# Shaping a minibinder against shikimate kinase

The target is shikimate kinase from Chloroflexota: MGEGTAGNIILTGFSYTGKTKVGQEVARRLGWSFVDIDEEIVHLCGKPIAEIFAQDGESRFRELEREVLERVCQEKEVVVSTGGGAIMNASNRELMMASGVIICLEAKPATIYQRLLKDAEASDDQEVRPLLAGPEPLRRIEWLKGFRQPYYALSDWTGHTDNLTFEEAA

The starting binder has 84 residues: MKRYFESFDKLLEKLENSGGEVDFSIDIFIILIASVVYVAMKVKSREELEKYLEDLKKEHKGKISEKQWELIRDFLEEAFEELR

Predicted structure:
């Protein structure tokens, strides 16, 4: 096998691009497992990500993220949803690239912002919650997504989800 | 598999550029991702590909337009040839 058989699918991309819904349904169709890295971290710590950040700090969250990713990437036939910032870390990128195919889900910042405004639970999303609390949330989304864009571009494939409904992308 | 996903971006452009006749739903998006991975990992022969395509069309009857199906089928056949 020239490129080898991909063991896993790794989804990356900003919040509200559809990683969870798309990932769950792809896993169902393949007969694979689905894992959300952020949910795994919550289960390990027994508390929401916002509390991990507030009590233990971002550095601790990133350590947990890497540890969970290391474990999950050793599995096969898993669809993995990663947080929007996971691909920023070089060690994470190496794990993801060795584990399988990286697929980035994309949406325009305006689309992400509109989905964020509709979500009653947006206060729990650590990626976007601080942006909503501050001034000019759309411009902050544009900046943060733009800052990450060179890393999202390292994905094997990009799928654009702007045409999905809010329920399909939440 | 990476090379195949570059061709996938071109398919998405074709589906988007098909005018209002092609309904680009979440089902189509999910079908494309899952099918590419399945063909890359599980399909070893043209006979297996043809069976997969027949099963896929039957499973999604009524949800995928004939035009959408032709684009999807052509893409998966092309991907199969590229992966050989």
């Amino acid at each position: 096998m020239g490129e080898g058989t991909a063991g896993n699918i790794i989804l990356t991309g900003f919040s509200y691009t559809g990683k969870t819904k798309v990932g769950q349904e792809v896993a169902r169709r393949l007969g694979w497992s689905f894992v959300d890295i952020d949910e795994e971290i919550v289960h390990l710590c027994g508390k929401p990500i916002a509390e991990i950040f507030a009590q233990d700090g971002e550095s601790r969250f990133r350590e947990l993220e890497r540890e969970v990713l290391e474990r999950v990437c050793q599995e096969k036939e898993v669809v993995v949803s990663t947080g929007g910032g996971a691909i920023m870390n070089a060690s994470n990128r190496e794990l993801m690239m060795a584990s399988g195919v990286i697929i980035c889900l994309e949406a325009k910042p305006a689309t992400i912002y509109q989905r964020l405004l509709k979500d009653a639970e947006a206060s729990d999303d650590q990626e976007v919650r601080p942006l909503l609390a501050g001034p000019e949330p759309l411009r902050r989304i544009e900046w943060l997504k733009g800052f990450r864009q060179p890393y999202y571009a390292l994905s094997d494939w990009t799928g654009h989800t702007d045409n999905l409904t809010f329920e399909e992308a939440a | 598999m990476k090379r195949y996903f570059e061709s996938f971006d071109k398919l998405l452009e074709k589906l988007e550029n098909s005018g209002g006749e092609v309904d680009f739903s979440i089902d189509i998006f999910i079908i494309l991702i899952a099918s590419v991975v399945y063909v890359a990992m599980k399909v070893k022969s043209r006979e297996e590909l043809e069976k997969y395509l027949e099963d896929l069309k039957k499973e999604h009857k009524g949800k995928i337009s004939e035009k959408q199906w032709e684009l999807i089928r052509d893409f998966l056949e092309e991907a199969f040839e590229e992966l050989r």

The site spans a target helix carrying Val22, Val26, Arg29 and Leu30, and neighbouring strands carrying Ile9, Ile103 and Trp157. The binder lays its second helix across this largely hydrophobic surface, while its first helix meets target Trp157 and its third reaches target Arg29. All structures and binding effects here are computed estimates, which only experiments could confirm.

Each variant is built on the template, meaning the best design so far. Swaps are always in the binder, and target residues are marked as such.

## The second helix and its flanks

The first variant combines Leu12 to Ile, Ile33 to Gln, Val37 to Thr and Tyr38 to Phe. Leu12 and Ile33 lean on target Trp157, Ile33 also meets target Val26, and Val37 sits among target Ile9, Leu30 and Trp32, with Tyr38 at the fringe. Against the template, predicted binding is much weaker. The binder cannot be placed reliably, perhaps because polar groups now face a hydrophobic patch.

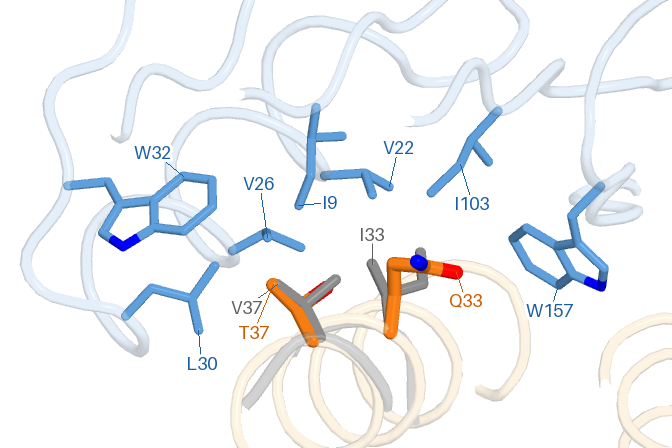
Ile33 to Gln and Val37 to Thr, laid onto the earlier pose, with old side chains gray, new ones orange, and target residues including Val26, Trp32 and Trp157 blue. These views use one predicted model apiece and draw its polar contacts as dashes; the text goes by what most predictions agree on, which may be fewer bonds.

Next come Asp27 to Glu and Ile33 to Phe. Asp27 has no regular partner, whereas Ile33 lies against target Val26 and Trp157. The prediction comes out worse than for the template. With no dependable pose to inspect, I can only suspect that the ring is too bulky.

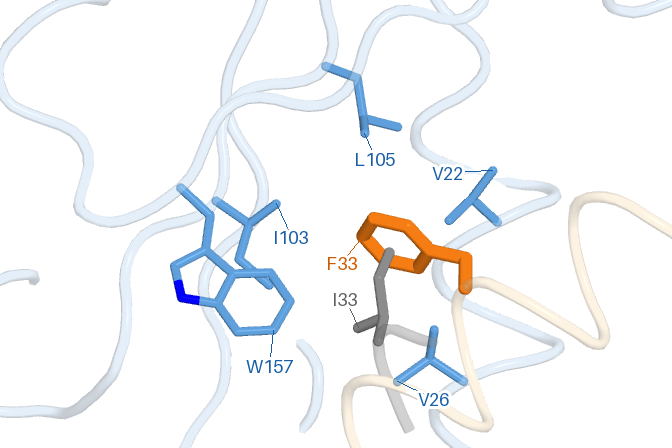
Ile33 to Phe, beside target Val26, Ile103 and Trp157.

Ser25 to Asn and Ile26 to Phe alter the start of the helix, where only Ile26 holds a contact, with target Leu164. This binder is predicted to be tighter and becomes the template. Phe26 spreads over target Lys21, Val22, Glu25 and Phe166, while Asn25 grazes target Leu164. The ring's broader coverage is a plausible reason, though the swaps are not separated.

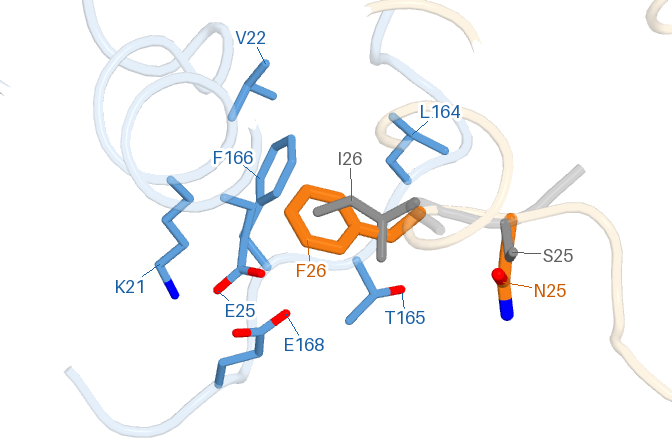
Ile26 to Phe and Ser25 to Asn, with target Lys21, Val22, Glu25, Leu164 and Phe166.

Phe29 to Trp and Ile33 to Ala redistribute bulk along the helix. Phe29 rests on target Val22, Gly159, Thr161 and Leu164, and Ile33 on target Val26 and Trp157. After these swaps, the binder is expected to hold far more loosely. Its placement is uncertain; an indole may crowd one spot while alanine leaves a hollow a turn away.

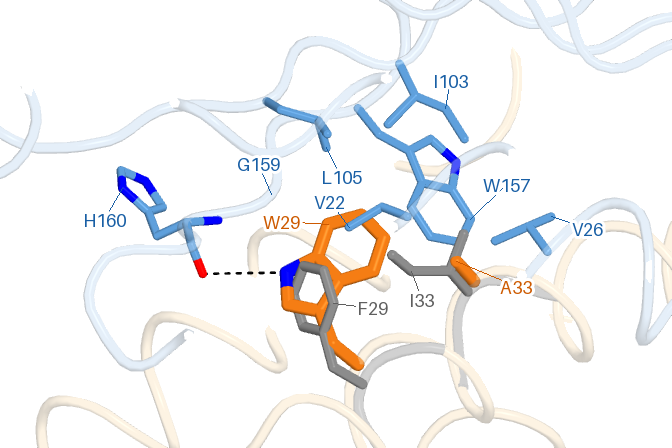
Phe29 to Trp and Ile33 to Ala, near target Val22, Val26 and Trp157.

Phe29 to Met changes the same ring, alongside Lys44 to Arg at a loop salt bridge to target Glu3. Modelled binding is about equal to the template's, so neither swap is kept. Met29 retains target Val22 and Thr161, Arg44 loses the bridge, and binder Lys2 gains contacts elsewhere. A flexible hydrophobic chain seems an adequate substitute here.

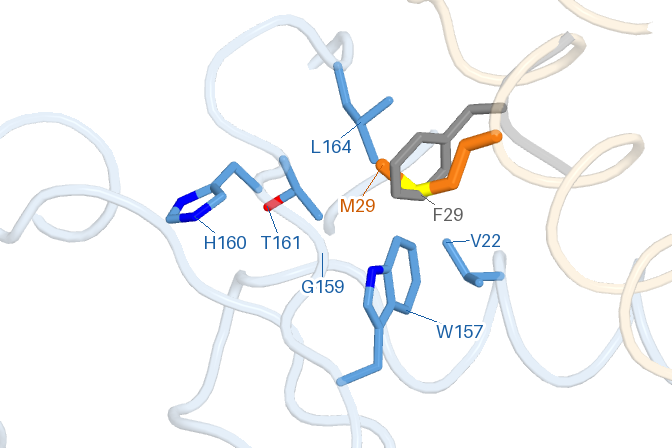
Phe29 to Met, with target Val22, Gly159, Thr161 and Leu164.

Phe29 to Tyr adds a hydroxyl to that ring, and Glu59 to Ser replaces a salt-bridge partner of target Arg29. The computed result is worse than the template's. Tyr29 hydrogen-bonds to the backbone of target His160 but leaves target Val22, and the bridge is gone. The new bond may not repay those losses.

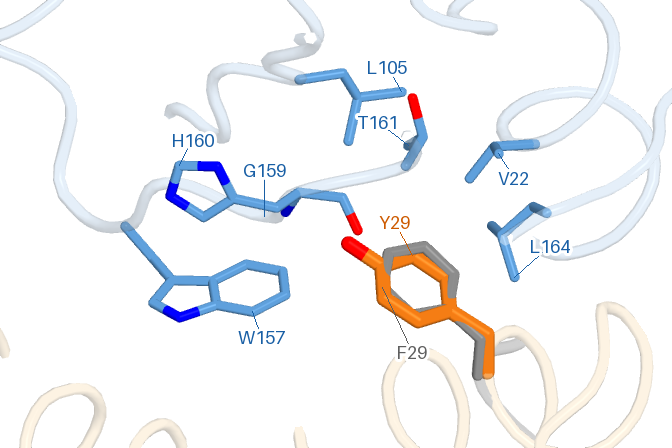
Phe29 to Tyr, near target Val22, Gly159 and His160.

## The loops and the far end of the second helix

Asn25 to Asp and Lys44 to Met change loop residues that respectively brush target Leu164 and pair with target Glu3. The binder is predicted to be much looser than the template. Neither new residue engages, the pose moves, and Phe26 loses target Lys21 and Phe166. Both swaps make the binder more negative, which may suit this site's acidic residues poorly.

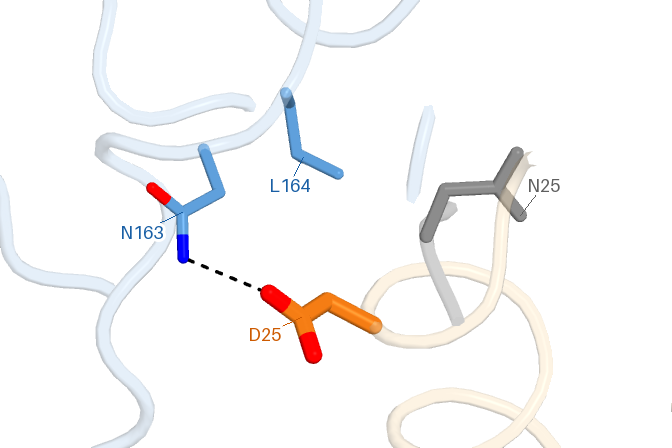
Asn25 to Asp, beside target Asn163 and Leu164.

Ala34 to Gln comes with Met41 to Ala. Ala34 tucks against target Arg29 and Leu30, while Met41 skims target Gly7, Asn8 and Trp32. With these swaps, expected binding falls sharply. Gln34 keeps only target Leu30, Ala41 is out of contact, and the shifted binder loses its third-helix links to target Arg29. Glutamine may be too large where the helices approach.

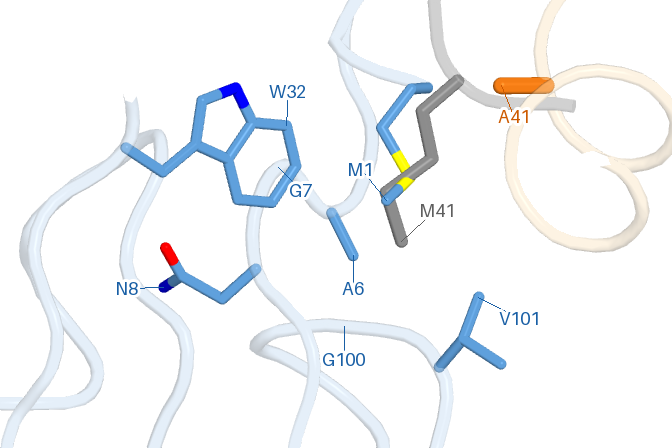
Met41 to Ala, with target Gly7, Asn8 and Trp32.

Ile33 to Ala returns, now with Lys44 to Leu, replacing the packing against target Val26 and Trp157 and the bridge to target Glu3. Relative to the template, predicted binding is far weaker. No trustworthy pose emerges. Both Ala33 variants behave this way, which suggests a cavity, although neither isolates the swap.

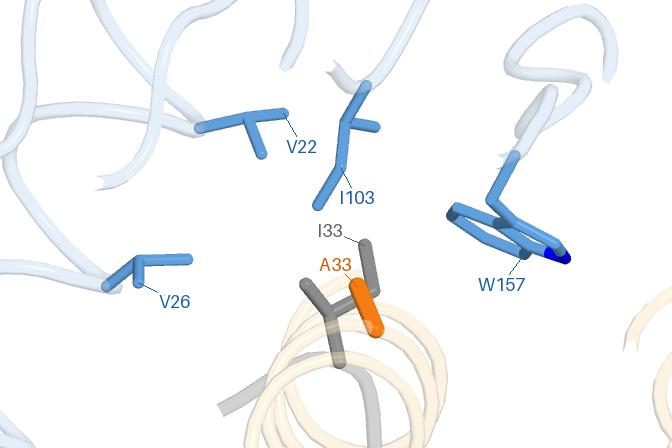
Ile33 to Ala, among target Val22, Val26, Ile103 and Trp157.

The next variant carries Asp23 to Glu, Ile30 to Val, Ala40 to Gly and Lys63 to Glu. Only Ile30 has steady partners, target Val22, Glu25 and Val26. The prediction improves on the template, and all four swaps go forward. Val30 keeps those partners, the others stay uninvolved, and target Arg29 loses its contacts with binder Ala34 and Glu59. The contacts do not explain the gain.

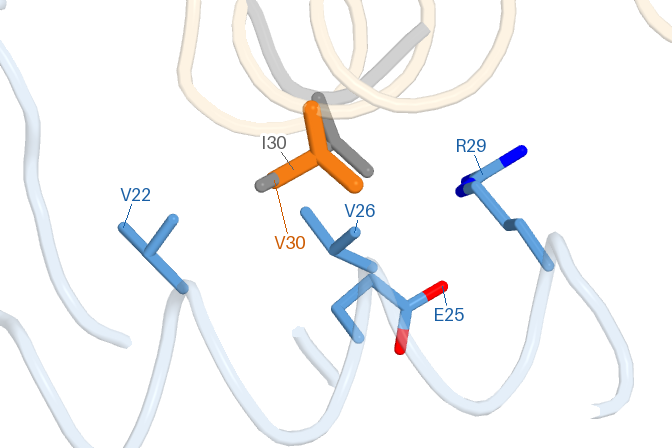
Ile30 to Val, against target Val22, Glu25, Val26 and Arg29.

## The N-terminal segment and the central face

Lys2 to Ser, Phe24 to Tyr, Asp27 to Ala and Ile33 to Val arrive together. In this template Lys2 and Asp27 pair with target Asp156 and Arg29 respectively, Phe24 meets target Leu164, and Ile33 occupies its usual seat. The binder is expected to be looser. Tyr24 keeps its contact, but both bridges vanish and Val33 no longer reaches target Trp157. Any of these losses could contribute.

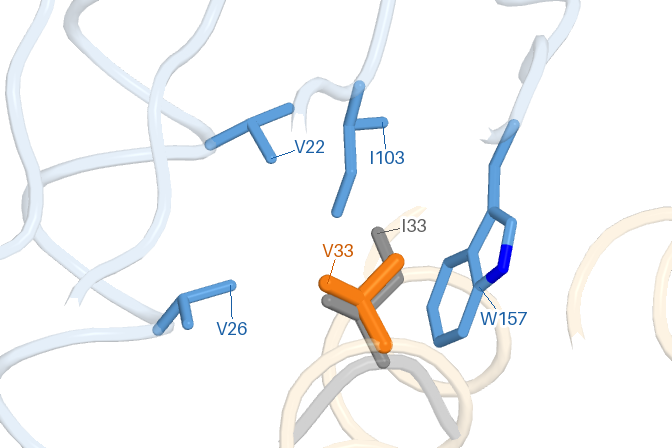
Ile33 to Val, near target Val26 and Trp157.

Another variant combines Phe8 to Glu, Asp9 to Glu, Phe29 to Tyr and Ile31 to Glu. The first three original residues all touch target Trp157, and Ile31 touches target Arg29. Afterwards, modelled binding is far looser. The binder shifts, with Glu8, Glu9 and Tyr29 hydrogen-bonding to target His160 and Glu31 bridging to target Arg29. Polar groups must shed water to make such bonds, and presumably recover too little to replace hydrophobic packing.

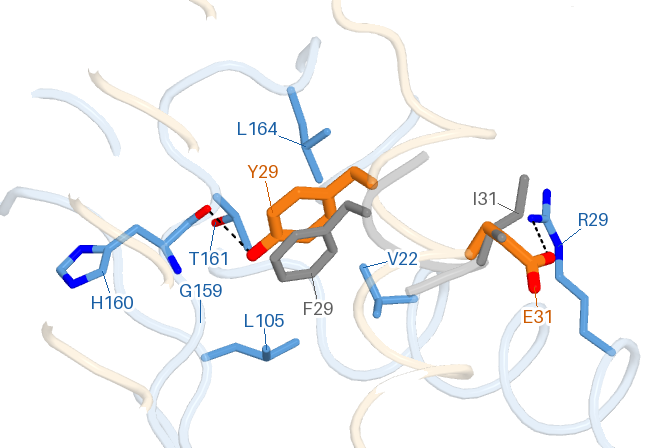
Phe29 to Tyr and Ile31 to Glu, with target Arg29, His160 and Thr161.

Phe5 to Gly and Phe26 to Glu replace two rings, the first on target Val101, Ile103 and Trp157, the second on target Lys21, Val22, Glu25 and Phe166. Against the template, computed binding is much weaker. In a displaced pose, Gly5 only brushes target Asp156, and Glu26 lies on target Leu164 and Phe166. Lost hydrophobic burial is the likely cost.

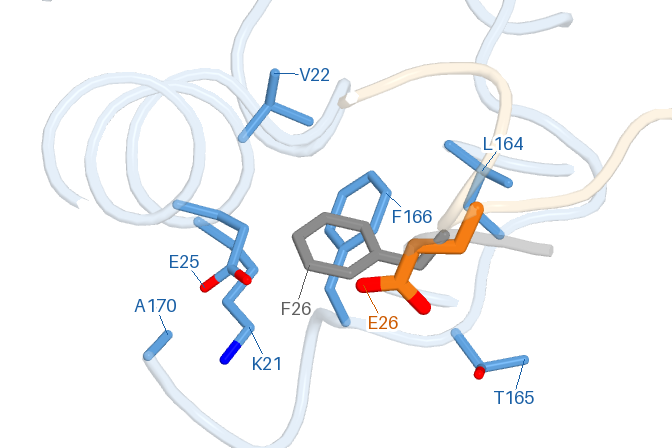
Phe26 to Glu, near target Lys21, Val22, Glu25 and Phe166.

Leu12 to Asp is paired with Val36 to Phe. Leu12 by now only grazes target Trp157, and Val36 has no lasting contact. The prediction is far better, making this the template. Asp12 hydrogen-bonds to target Trp157 and Phe36 reaches target Thr5. The binder resettles, with Arg3 engaging target Met97 and Lys2 moving from target Asp156 to target Leu154. Either swap, or the new seating they produce together, could account for the gain.

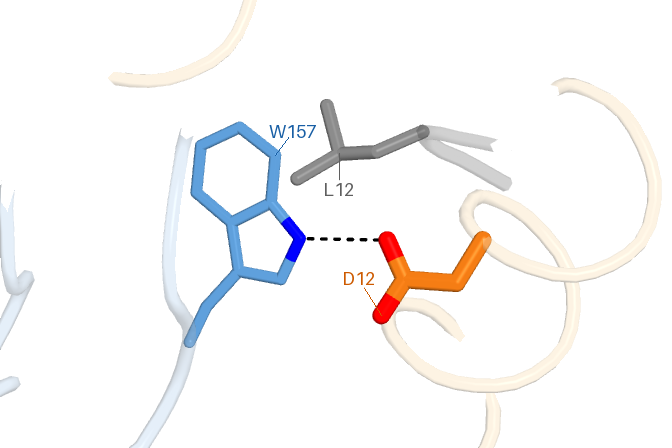
Leu12 to Asp beside target Trp157, with the old binder laid onto the new pose.

## The polar rim

Glu23 to Tyr and Glu59 to Tyr replace a glancing contact with target Asn163 and a salt bridge to target Arg29, present again in this template. The binder is predicted to be much looser. Tyr23 settles against target Asn163, but Tyr59 finds no partner and Val30 loses target Val22. The broken bridge may matter in this pose, though an earlier template managed without it.

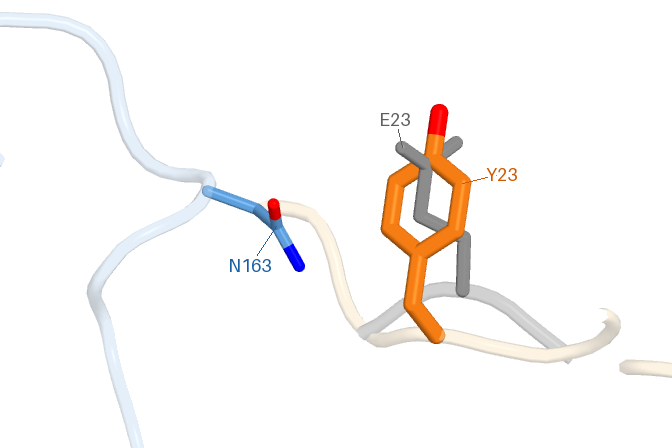
Glu23 to Tyr, beside target Asn163.

Ile31 to Glu and Lys42 to Tyr change residues in only light contact with target Arg29 and Glu77 respectively. After these swaps, the binder is expected to bind about as before, and the template stays. Glu31 bridges to target Arg29, and Tyr42 hydrogen-bonds to target Trp32 and Glu77. Binder Phe24, Phe26 and Phe29 each give up some packing, possibly offsetting the additions.

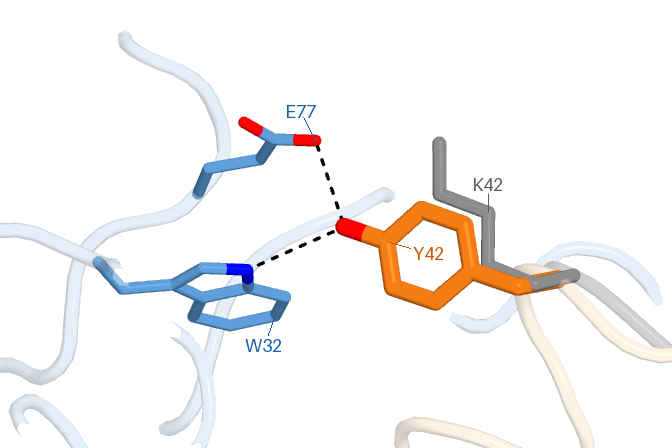
Lys42 to Tyr, with target Trp32 and Glu77.

## The aromatic contacts

Phe5 to Trp, Phe26 to Arg, Val37 to Glu and Glu59 to Gln span the interface. Phe5 meets target Asp156; Phe26 covers target Lys21, Val22, Glu25, Leu164 and Glu168; Val37 touches target Ile9 and Trp32; and Glu59 pairs with target Arg29. Compared with the template, predicted binding is far weaker. Trp5 adds a hydrogen bond to target Asp156, but Arg26 leaves the target helix and Gln59 loses the bridge. Glu37 also holds a charge against hydrophobic neighbours, probably a further penalty.

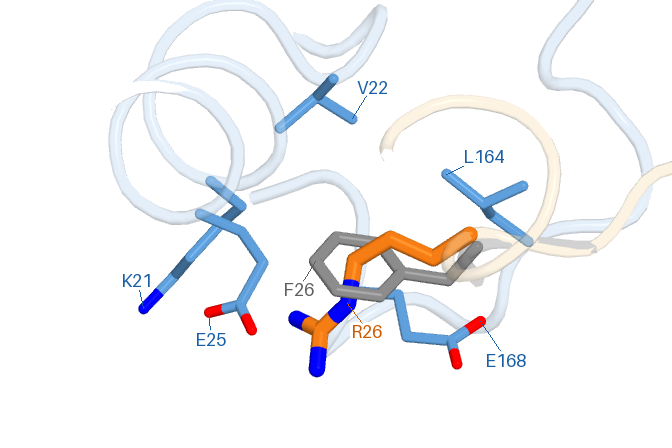
Phe26 to Arg, among target Lys21, Val22, Glu25, Leu164 and Glu168.

Phe5 to Leu and Phe8 to Ile exchange the rings on target Asp156 and Trp157 for aliphatic chains. The modelled result is much worse than the template's. Both contacts survive and Leu5 adds target Val101, yet the pose moves, taking Lys2 off target Leu154 and Arg3 off target Met97. The rings may help position the binder's N-terminus.

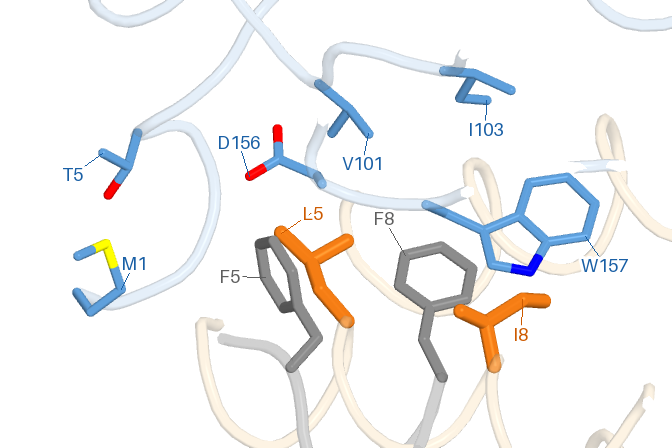
Phe5 to Leu and Phe8 to Ile, with target Val101, Asp156 and Trp157.

## The whole interface

The best design is the variant that introduces Asp12 and Phe36, inheriting Glu23, Asn25, Phe26, Val30, Gly40 and Glu63. It is predicted to bind far better than the start, with a confidently modelled interface.

Its sequence is: MKRYFESFDKLDEKLENSGGEVEFNFDIFVILIASFVYVGMKVKSREELEKYLEDLKKEHKGEISEKQWELIRDFLEEAFEELR

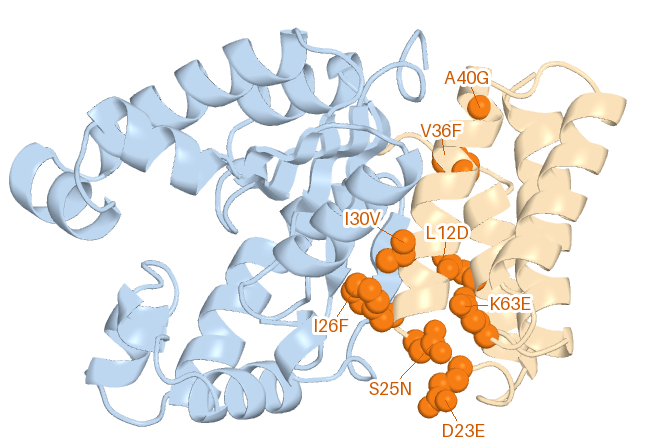
The final complex, with the target pale blue, the binder pale orange, and side chains that differ from the start as orange spheres.

The predictions favor a closely fitted hydrophobic face on the binder's second helix. Phe26 covers the patch around target Val22, Phe29 lies along target Trp157 to Thr161, and methionine appears tolerable in place of Phe29. Ile33 sits among target Ile9, Val26 and Ile103, and every variant replacing it is predicted to be weaker, though always alongside other swaps. Compact Val30, Ala34 and Val37 complete the face.

Around it, the favored design meets target Trp157 with aromatic Phe8 and hydrogen-bonding Asp12, keeps rings at binder positions 5 and 36, engages target Met97 and Asp156 through Arg3, and offers Glu59 and His60 to target Arg29. The predictions argue against hollowing out or overfilling the central face, putting charges on it, or trading its packing for extra hydrogen bonds.